Researcher: The target is a thioesterase from Halieaceae.

Target sequence: MKQKTAHPAITEIGELPADVTMTVPPEWEDRNGHVNVQYYLTLYELGGWQMLEQLGIDESCLSEQRVSIFDLEHHITYLAEIRVGDVVSVHNRMLSRNSKLFQGMFFVVNVTRQQLAATIEYLSICIDMDQRRASAFPEEISGRLDELHARHSSMGWSVPVSGLMDL

Starting binder: DDEFDLREVMREIGRNGYVESVTIRNNYDGDDDTFSVRIIYYLRDDDDPDRVRRRVRDFTIPADWFDRNFRDFFFFR

Backbone model:
Amino acid sequence: MKQKTAHPAITEIGELPADVTMTVPPEWEDRNGHVNVQYYLTLYELGGWQMLEQLGIDESCLSEQRVSIFDLEHHITYLAEIRVGDVVSVHNRMLSRNSKLFQGMFFVVNVTRQQLAATIEYLSICIDMDQRRASAFPEEISGRLDELHARHSSMGWSVPVSGLMDL
Amino acid sequence: DDEFDLREVMREIGRNGYVESVTIRNNYDGDDDTFSVRIIYYLRDDDDPDRVRRRVRDFTIPADWFDRNFRDFFFFR
């Protein structure tokens, strides 16, 4: 069996900005006292909107350049519980890209309990919305993607990728 | 039907289990508008609380059903 890469320490993840920080609301608790798995993905979505904003992907991008970003694949790993009243933060590390795709990982940190609660590895693709086919990133978005990648590549810790999303 | 089975698996997990991982793939280039979902999870034995059984389940879910139940959580718009 191949040994999996160890998850980064909370202090290492903290080198990335906290794109989302919030207190887990009571509405997320199920009848068994647990936060439903779907709400870990709500946290991912909130962080994802921050990434799109950093890339310049907005309504004008769709209307003028006719492209959008689709998620092709997610791999979510559940590592520790979050509970109502816990403070959680979401951090994004972009890992790689080519002309049409980018890949990375979100980290959900339980700040209250000082635990890594989940990881969400993502593979996303640029789609030409008129032809509904894969497309190269427009130049402006491509440049912002490279800036983000450069910032995230400066860190010295390893990301525990699944191997499912090779570029 | 996979939608019913996925819902039943989620109910089982809620009662007596926990999730290890979920993998979701958008079959955007296929004939049908679907998502492939793999769930790896554990169920505790009602008779032996120290015993857990690991399960792997795969589902193909129509996008319309997925949008109503999961899509807001998995994909950018």

Modeller: Every structure and binding outcome here is a prediction, with nothing measured.

Researcher: What does leucine in place of both Phe75 and Phe76, in the binder's tail, do?

Modeller: Predicted binding is unchanged. Neither phenylalanine has a steady contact, and the leucines only graze the target, near Trp49 and Ile69 respectively. The starting design remains the reference.

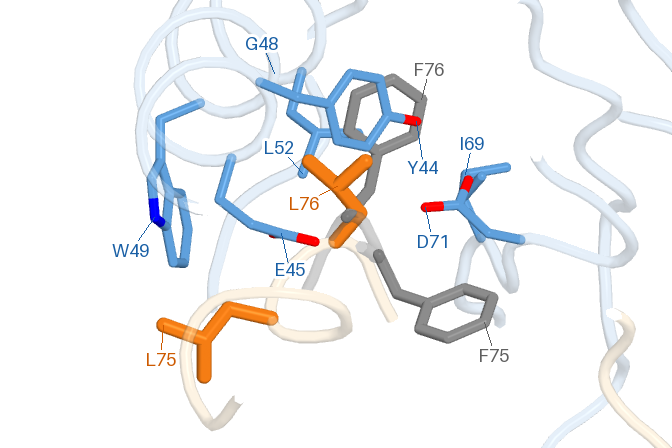
Leu75 and Leu76 near target Trp49, Leu52 and Ile69, with old side chains gray, new ones orange and target residues blue. In every panel, a dashed line is a polar contact in that particular model; the text follows the consensus of the predictions, so the two can differ.

Researcher: And methionine in place of the binder's Val22, with arginine in place of Asp72?

Modeller: This design is predicted to bind more tightly and becomes the reference. Met22, on the first strand, keeps valine's backbone hydrogen bond and packing with target Ile76 but loses Tyr78. In the tail, Arg72 removes a negative charge near target Glu45, which may help, though contact stays faint. Binder Asn26 gains a hydrogen bond to target Asp71's backbone. Neither substitution can be credited alone.

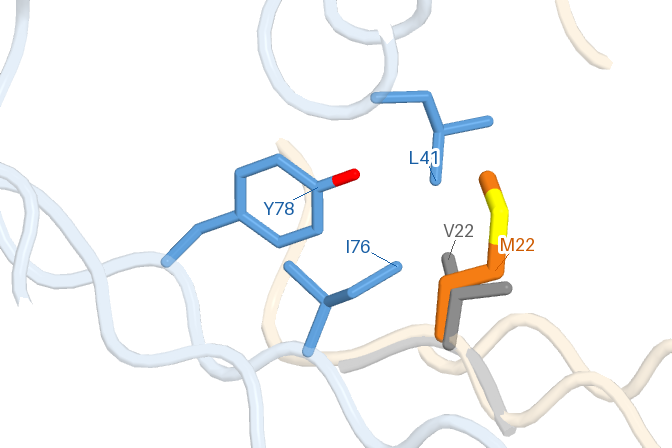
Methionine in place of Val22, with target Leu41, Ile76 and Tyr78.

Researcher: What about lysine in place of the binder's Gly14 and leucine in place of Phe76?

Modeller: Predicted binding holds level, so the reference stays. Lys14, in the first helix, loses glycine's backbone hydrogen bond to target Asn32, while Leu76 settles against target Ser68.

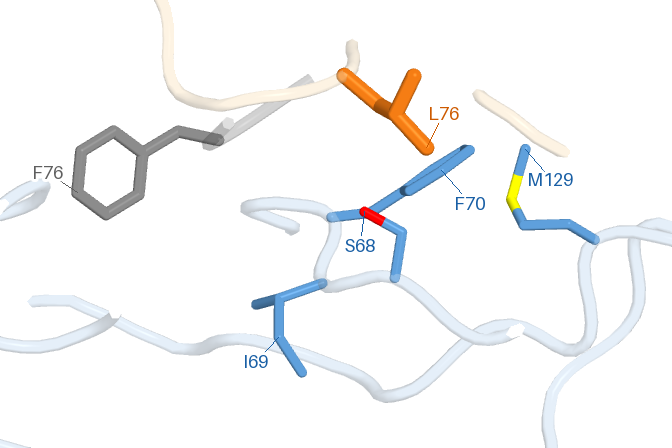
Leucine in place of Phe76, with target Ser68, Ile69 and Phe70.

Researcher: On the binder's strand, how do alanine in place of Ser21 and leucine in place of Ile24 fare?

Modeller: The pair is predicted to bind more weakly and is dropped. Position 21 only skims the target either way. Leu24 keeps the backbone bond to target His74 but leans on Ile76 instead of Leu41. Binder Met10 and Phe70 also lose packing, so the cost may be spread out.

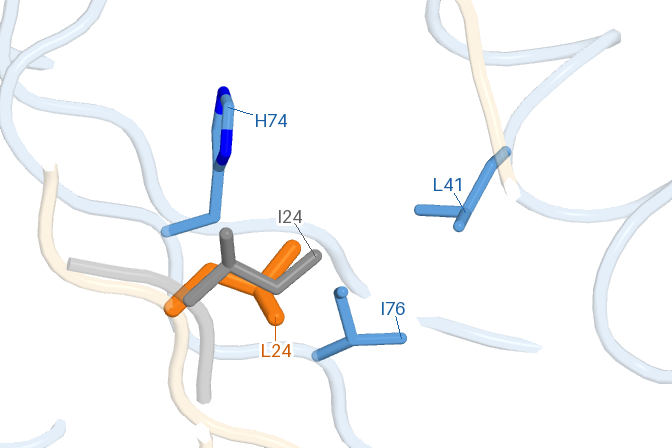
Leucine in place of Ile24, with target Leu41, His74 and Ile76.

Researcher: In the binder's tail, what of lysine in place of Arg72 and tyrosine in place of Phe73?

Modeller: The prediction is much like the reference's, and neither is kept. Lys72 preserves the positive charge near target Glu45. Tyr73 reaches target Tyr44 and Asp71, where phenylalanine made only light contacts elsewhere, without evident benefit.

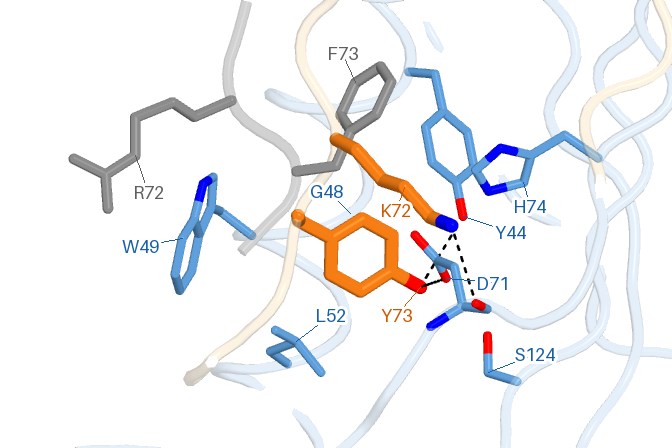
Lys72 and Tyr73, with target Tyr44, Asp71 and His74.

Researcher: And isoleucine in place of the binder's Phe70, with leucine in place of Arg72?

Modeller: That is predicted to bind more weakly, so the reference stands. Phe70, in the second helix, lies against target Gln38 and Leu41, but the smaller isoleucine reaches only Gln38. Leu72 makes no lasting contact. The binder shifts and its Phe75 leaves target Trp49 and Leu52, so lost hydrophobic packing is a plausible cause.

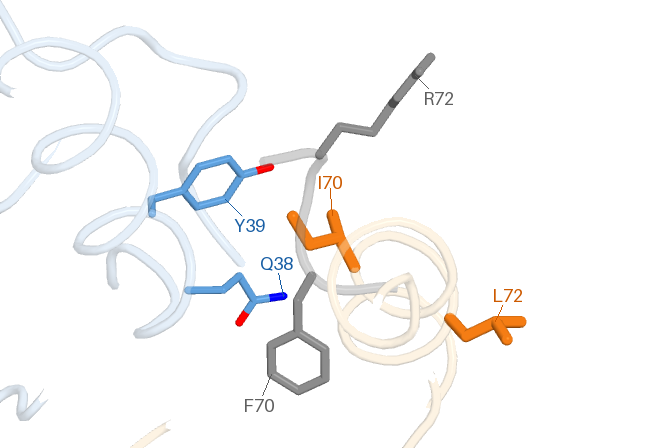
Ile70 and Leu72, with target Gln38 and Tyr39.

Researcher: How about methionine in place of the binder's Ile24 and lysine in place of Arg71?

Modeller: This design too is predicted to bind more weakly and is set aside. Met24 holds target His74 but loses Leu41, and Lys71 gives up arginine's faint contacts from the tail. Binder Met10, Met22 and Phe70 lose packing, which apparently outweighs new contacts from its Tyr28.

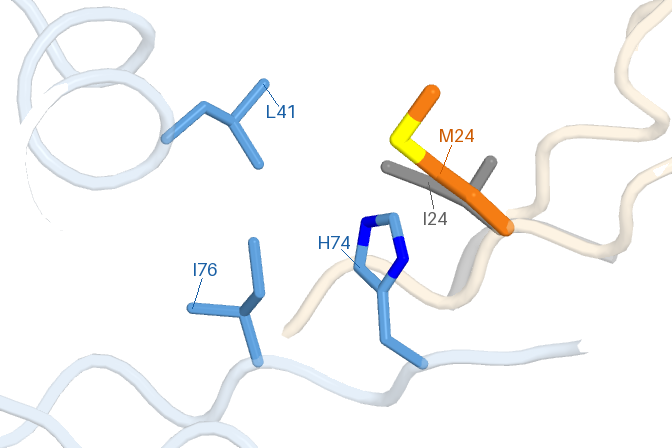
Methionine in place of Ile24, with target Leu41, His74 and Ile76.

Researcher: What follows from proline in place of the binder's Val19 and isoleucine in place of Tyr28?

Modeller: Together they are predicted to bind more tightly, giving a new reference. Pro19 keeps valine's contacts with target Val37 and Tyr78, and its ring may stiffen the strand's start. In the loop beyond, tyrosine only brushed target Arg132, whereas Ile28 meets the hydrophobic Leu72. Binder Met10 also gains target Gln38. Either substitution could be responsible.

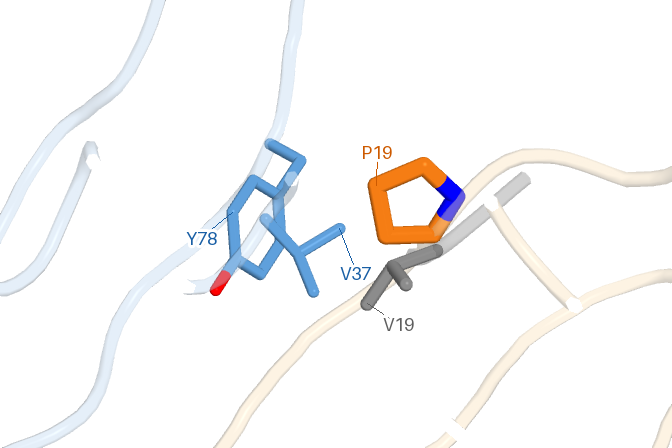
Proline in place of Val19, with target Val37 and Tyr78.

Researcher: Now asparagine in place of the binder's Ser21, with lysine in place of Arg25?

Modeller: Expected binding hardly moves, and the reference stays. Asn21 sits more firmly against target His75. Lys25 still touches target Glu73 but lacks arginine's salt bridge, so the changes may cancel.

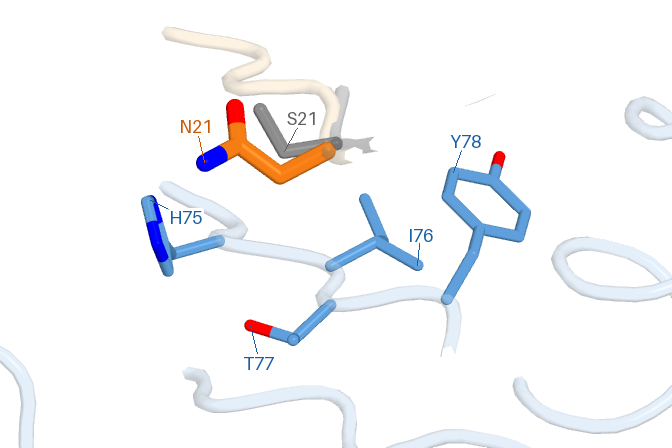
Asparagine in place of Ser21, with target His75 through Tyr78.

Researcher: What about leucine in place of the binder's Ile24 and tyrosine in place of Phe75?

Modeller: They are predicted to bind about as well, and are not adopted. Leu24 again loses target Leu41. Tyr75 keeps target Leu52, trades Trp49 for Asp71 and adds a backbone hydrogen bond to Ser68. That may compensate, or leucine may simply cost little here.

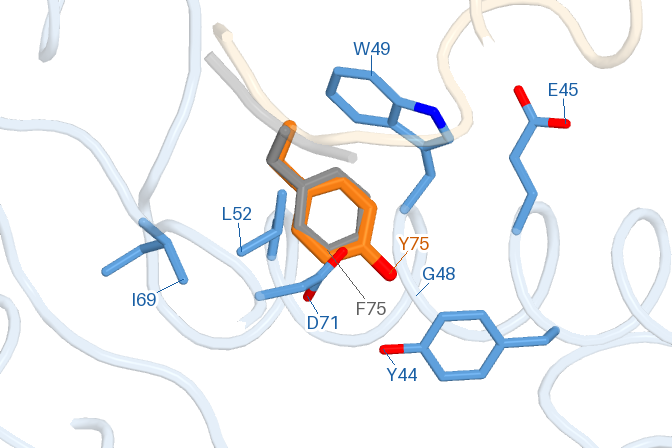
Tyrosine in place of Phe75, with target Trp49, Leu52 and Asp71.

Researcher: And phenylalanine in place of the binder's Arg25, with tyrosine in place of Phe76?

Modeller: The predicted strength is similar, leaving the reference unchanged. Phe25 rests on target Glu73 without a salt bridge, again suggesting that the bridge is dispensable. Tyr76 exchanges a backbone bond to target Ser68 for packing against target Phe70.

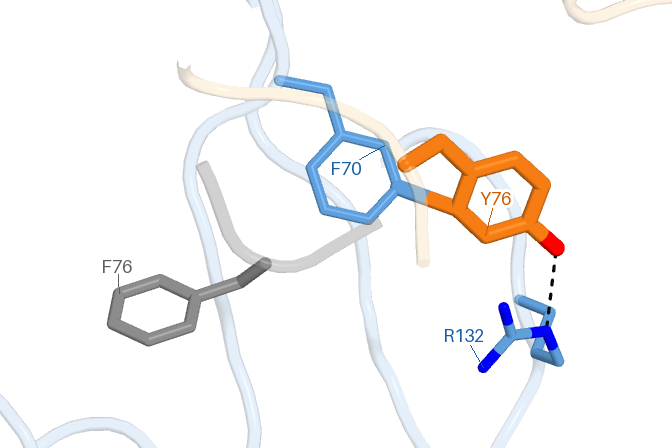
Tyrosine in place of Phe76, with target Phe70 and Arg132.

Researcher: How do alanine in place of the binder's Pro19 and glutamate in place of Arg72 compare?

Modeller: Predicted binding is comparable, and neither is carried forward. The smaller Ala19 keeps target Tyr78 but loses Val37, while Glu72 lies against target Trp49. This argues against a strict need for proline at 19 or positive charge at 72.

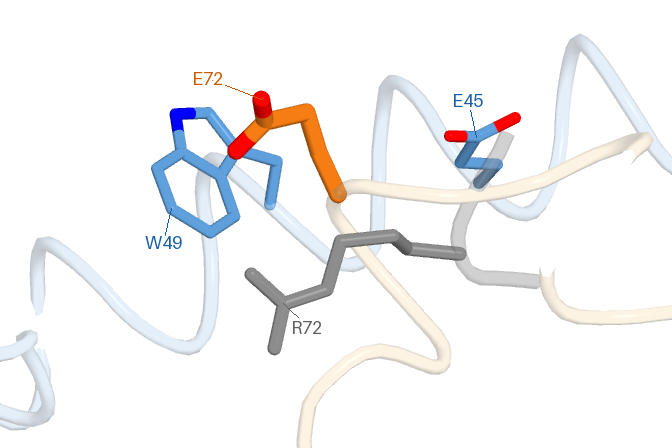
Glutamate in place of Arg72, with target Glu45 and Trp49.

Researcher: What of lysine in place of the binder's Arg71 and aspartate in place of Phe73?

Modeller: There is no appreciable predicted change, so the reference holds. Lys71 has no steady partner, Asp73 loses the ring's packing against target Tyr44 and His74, and the binder shifts. The contacts don't explain why this is tolerated.

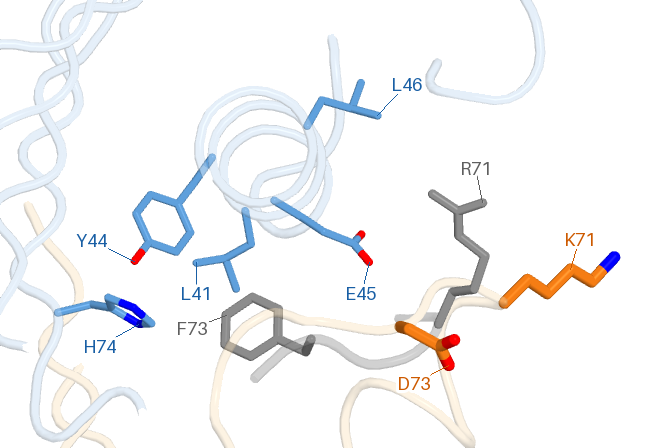
Lys71 and Asp73, with target Tyr44, Glu45 and His74.

Researcher: And aspartate in place of the binder's Ile13, with threonine in place of Asn26?

Modeller: This design is predicted to bind far more weakly and is discarded. Asp13 loses the first helix's light touch on hydrophobic target Val37, an unfavorable neighbor for a charge. Thr26 keeps the backbone bond to target Leu72, but loses asparagine's packing there and its bond to Asp71's backbone. The binder shifts, and its Met10, Gly14 and Pro19 lose contacts despite gains nearby. Either substitution could drive this.

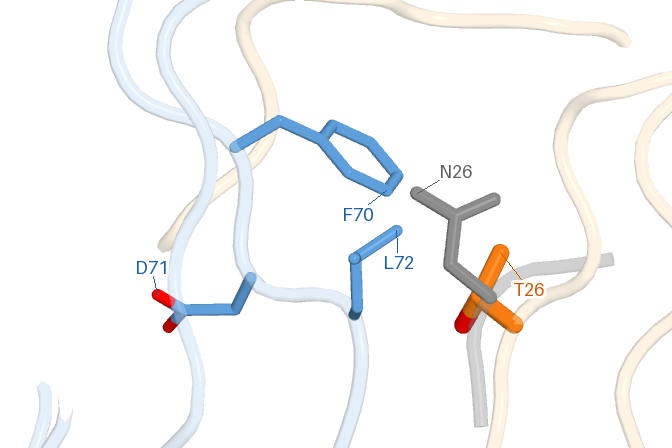
Threonine in place of Asn26, with target Phe70, Asp71 and Leu72.

Researcher: What about tyrosine in place of the binder's Phe73 and methionine in place of Phe76?

Modeller: Predicted binding matches the reference, which stays. Tyr73 gains a hydrogen bond to target His74 but leaves Tyr44. Met76 swaps the backbone bond to target Ser68 for contact with target Phe70.

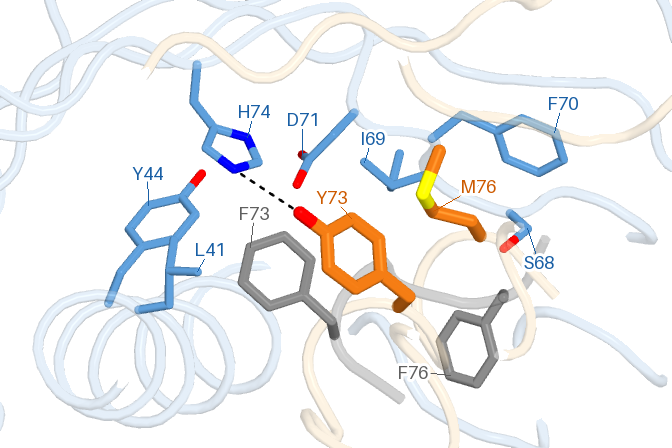
Tyr73 and Met76, with target Tyr44, Ser68, Phe70 and His74.

Researcher: And aspartate in place of the binder's Glu20, with tryptophan in place of Phe75?

Modeller: These are predicted to bind about equally well and are not kept. Asp20 retains the bond to target Tyr78, which uses only backbone atoms. Trp75 spreads beyond target Trp49 and Leu52 to Gly48, Ile69 and Asp71, with no clear gain.

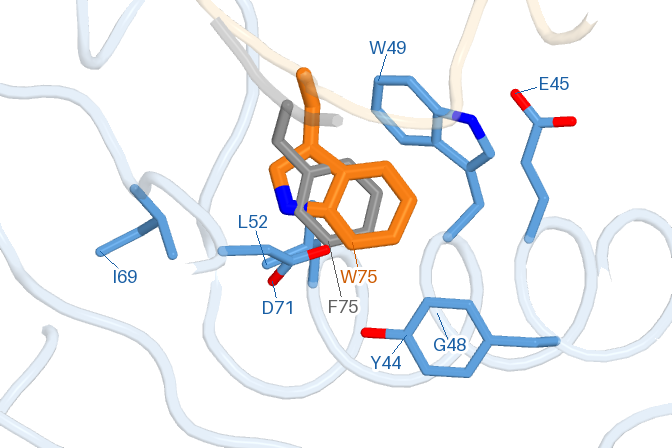
Tryptophan in place of Phe75, with target Trp49, Leu52 and Ile69.

Researcher: Which design is best overall?

Modeller: The one carrying Pro19, Met22, Ile28 and Arg72. It is predicted to bind far more tightly than the start, with a confidently modelled interface.

Its sequence: DDEFDLREVMREIGRNGYPESMTIRNNIDGDDDTFSVRIIYYLRDDDDPDRVRRRVRDFTIPADWFDRNFRRFFFFR

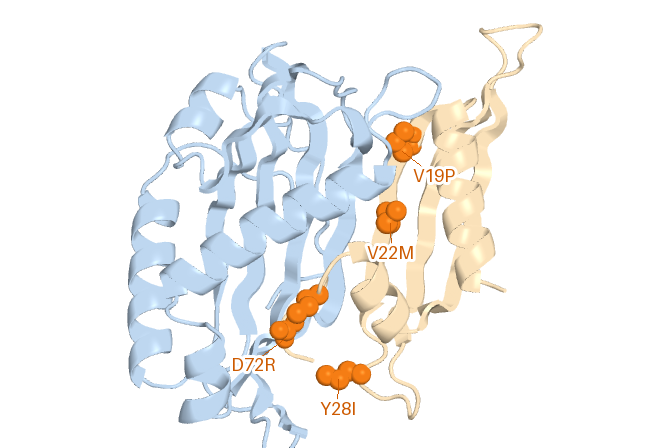
The final complex, with the target pale blue, the binder pale orange and substituted side chains as orange spheres.

Researcher: What does this target want from a binder?

Modeller: The predictions favor a strand whose positions 20, 22, 24 and 26 pair, backbone to backbone, with target Tyr78, Ile76, His74 and Leu72. They favor hydrophobic side chains along it: Pro19 against target Val37 and Tyr78, Met22 against Ile76, Ile24 against Leu41 and Ile28 against Leu72. Binder Asn26 adds a polar link to target Asp71's backbone, while binder Met10 and Phe70 cover target Val37 and Leu41.

The binder's tail is tolerant, though a large hydrophobic residue at 75 suits target Trp49 and Leu52, and extra contacts there bring no clear predicted gain. The main thing to avoid is aspartate at 13 combined with threonine at 26. Shrinking Phe70 or replacing Ile24 also calls for caution, although each appears only alongside another substitution.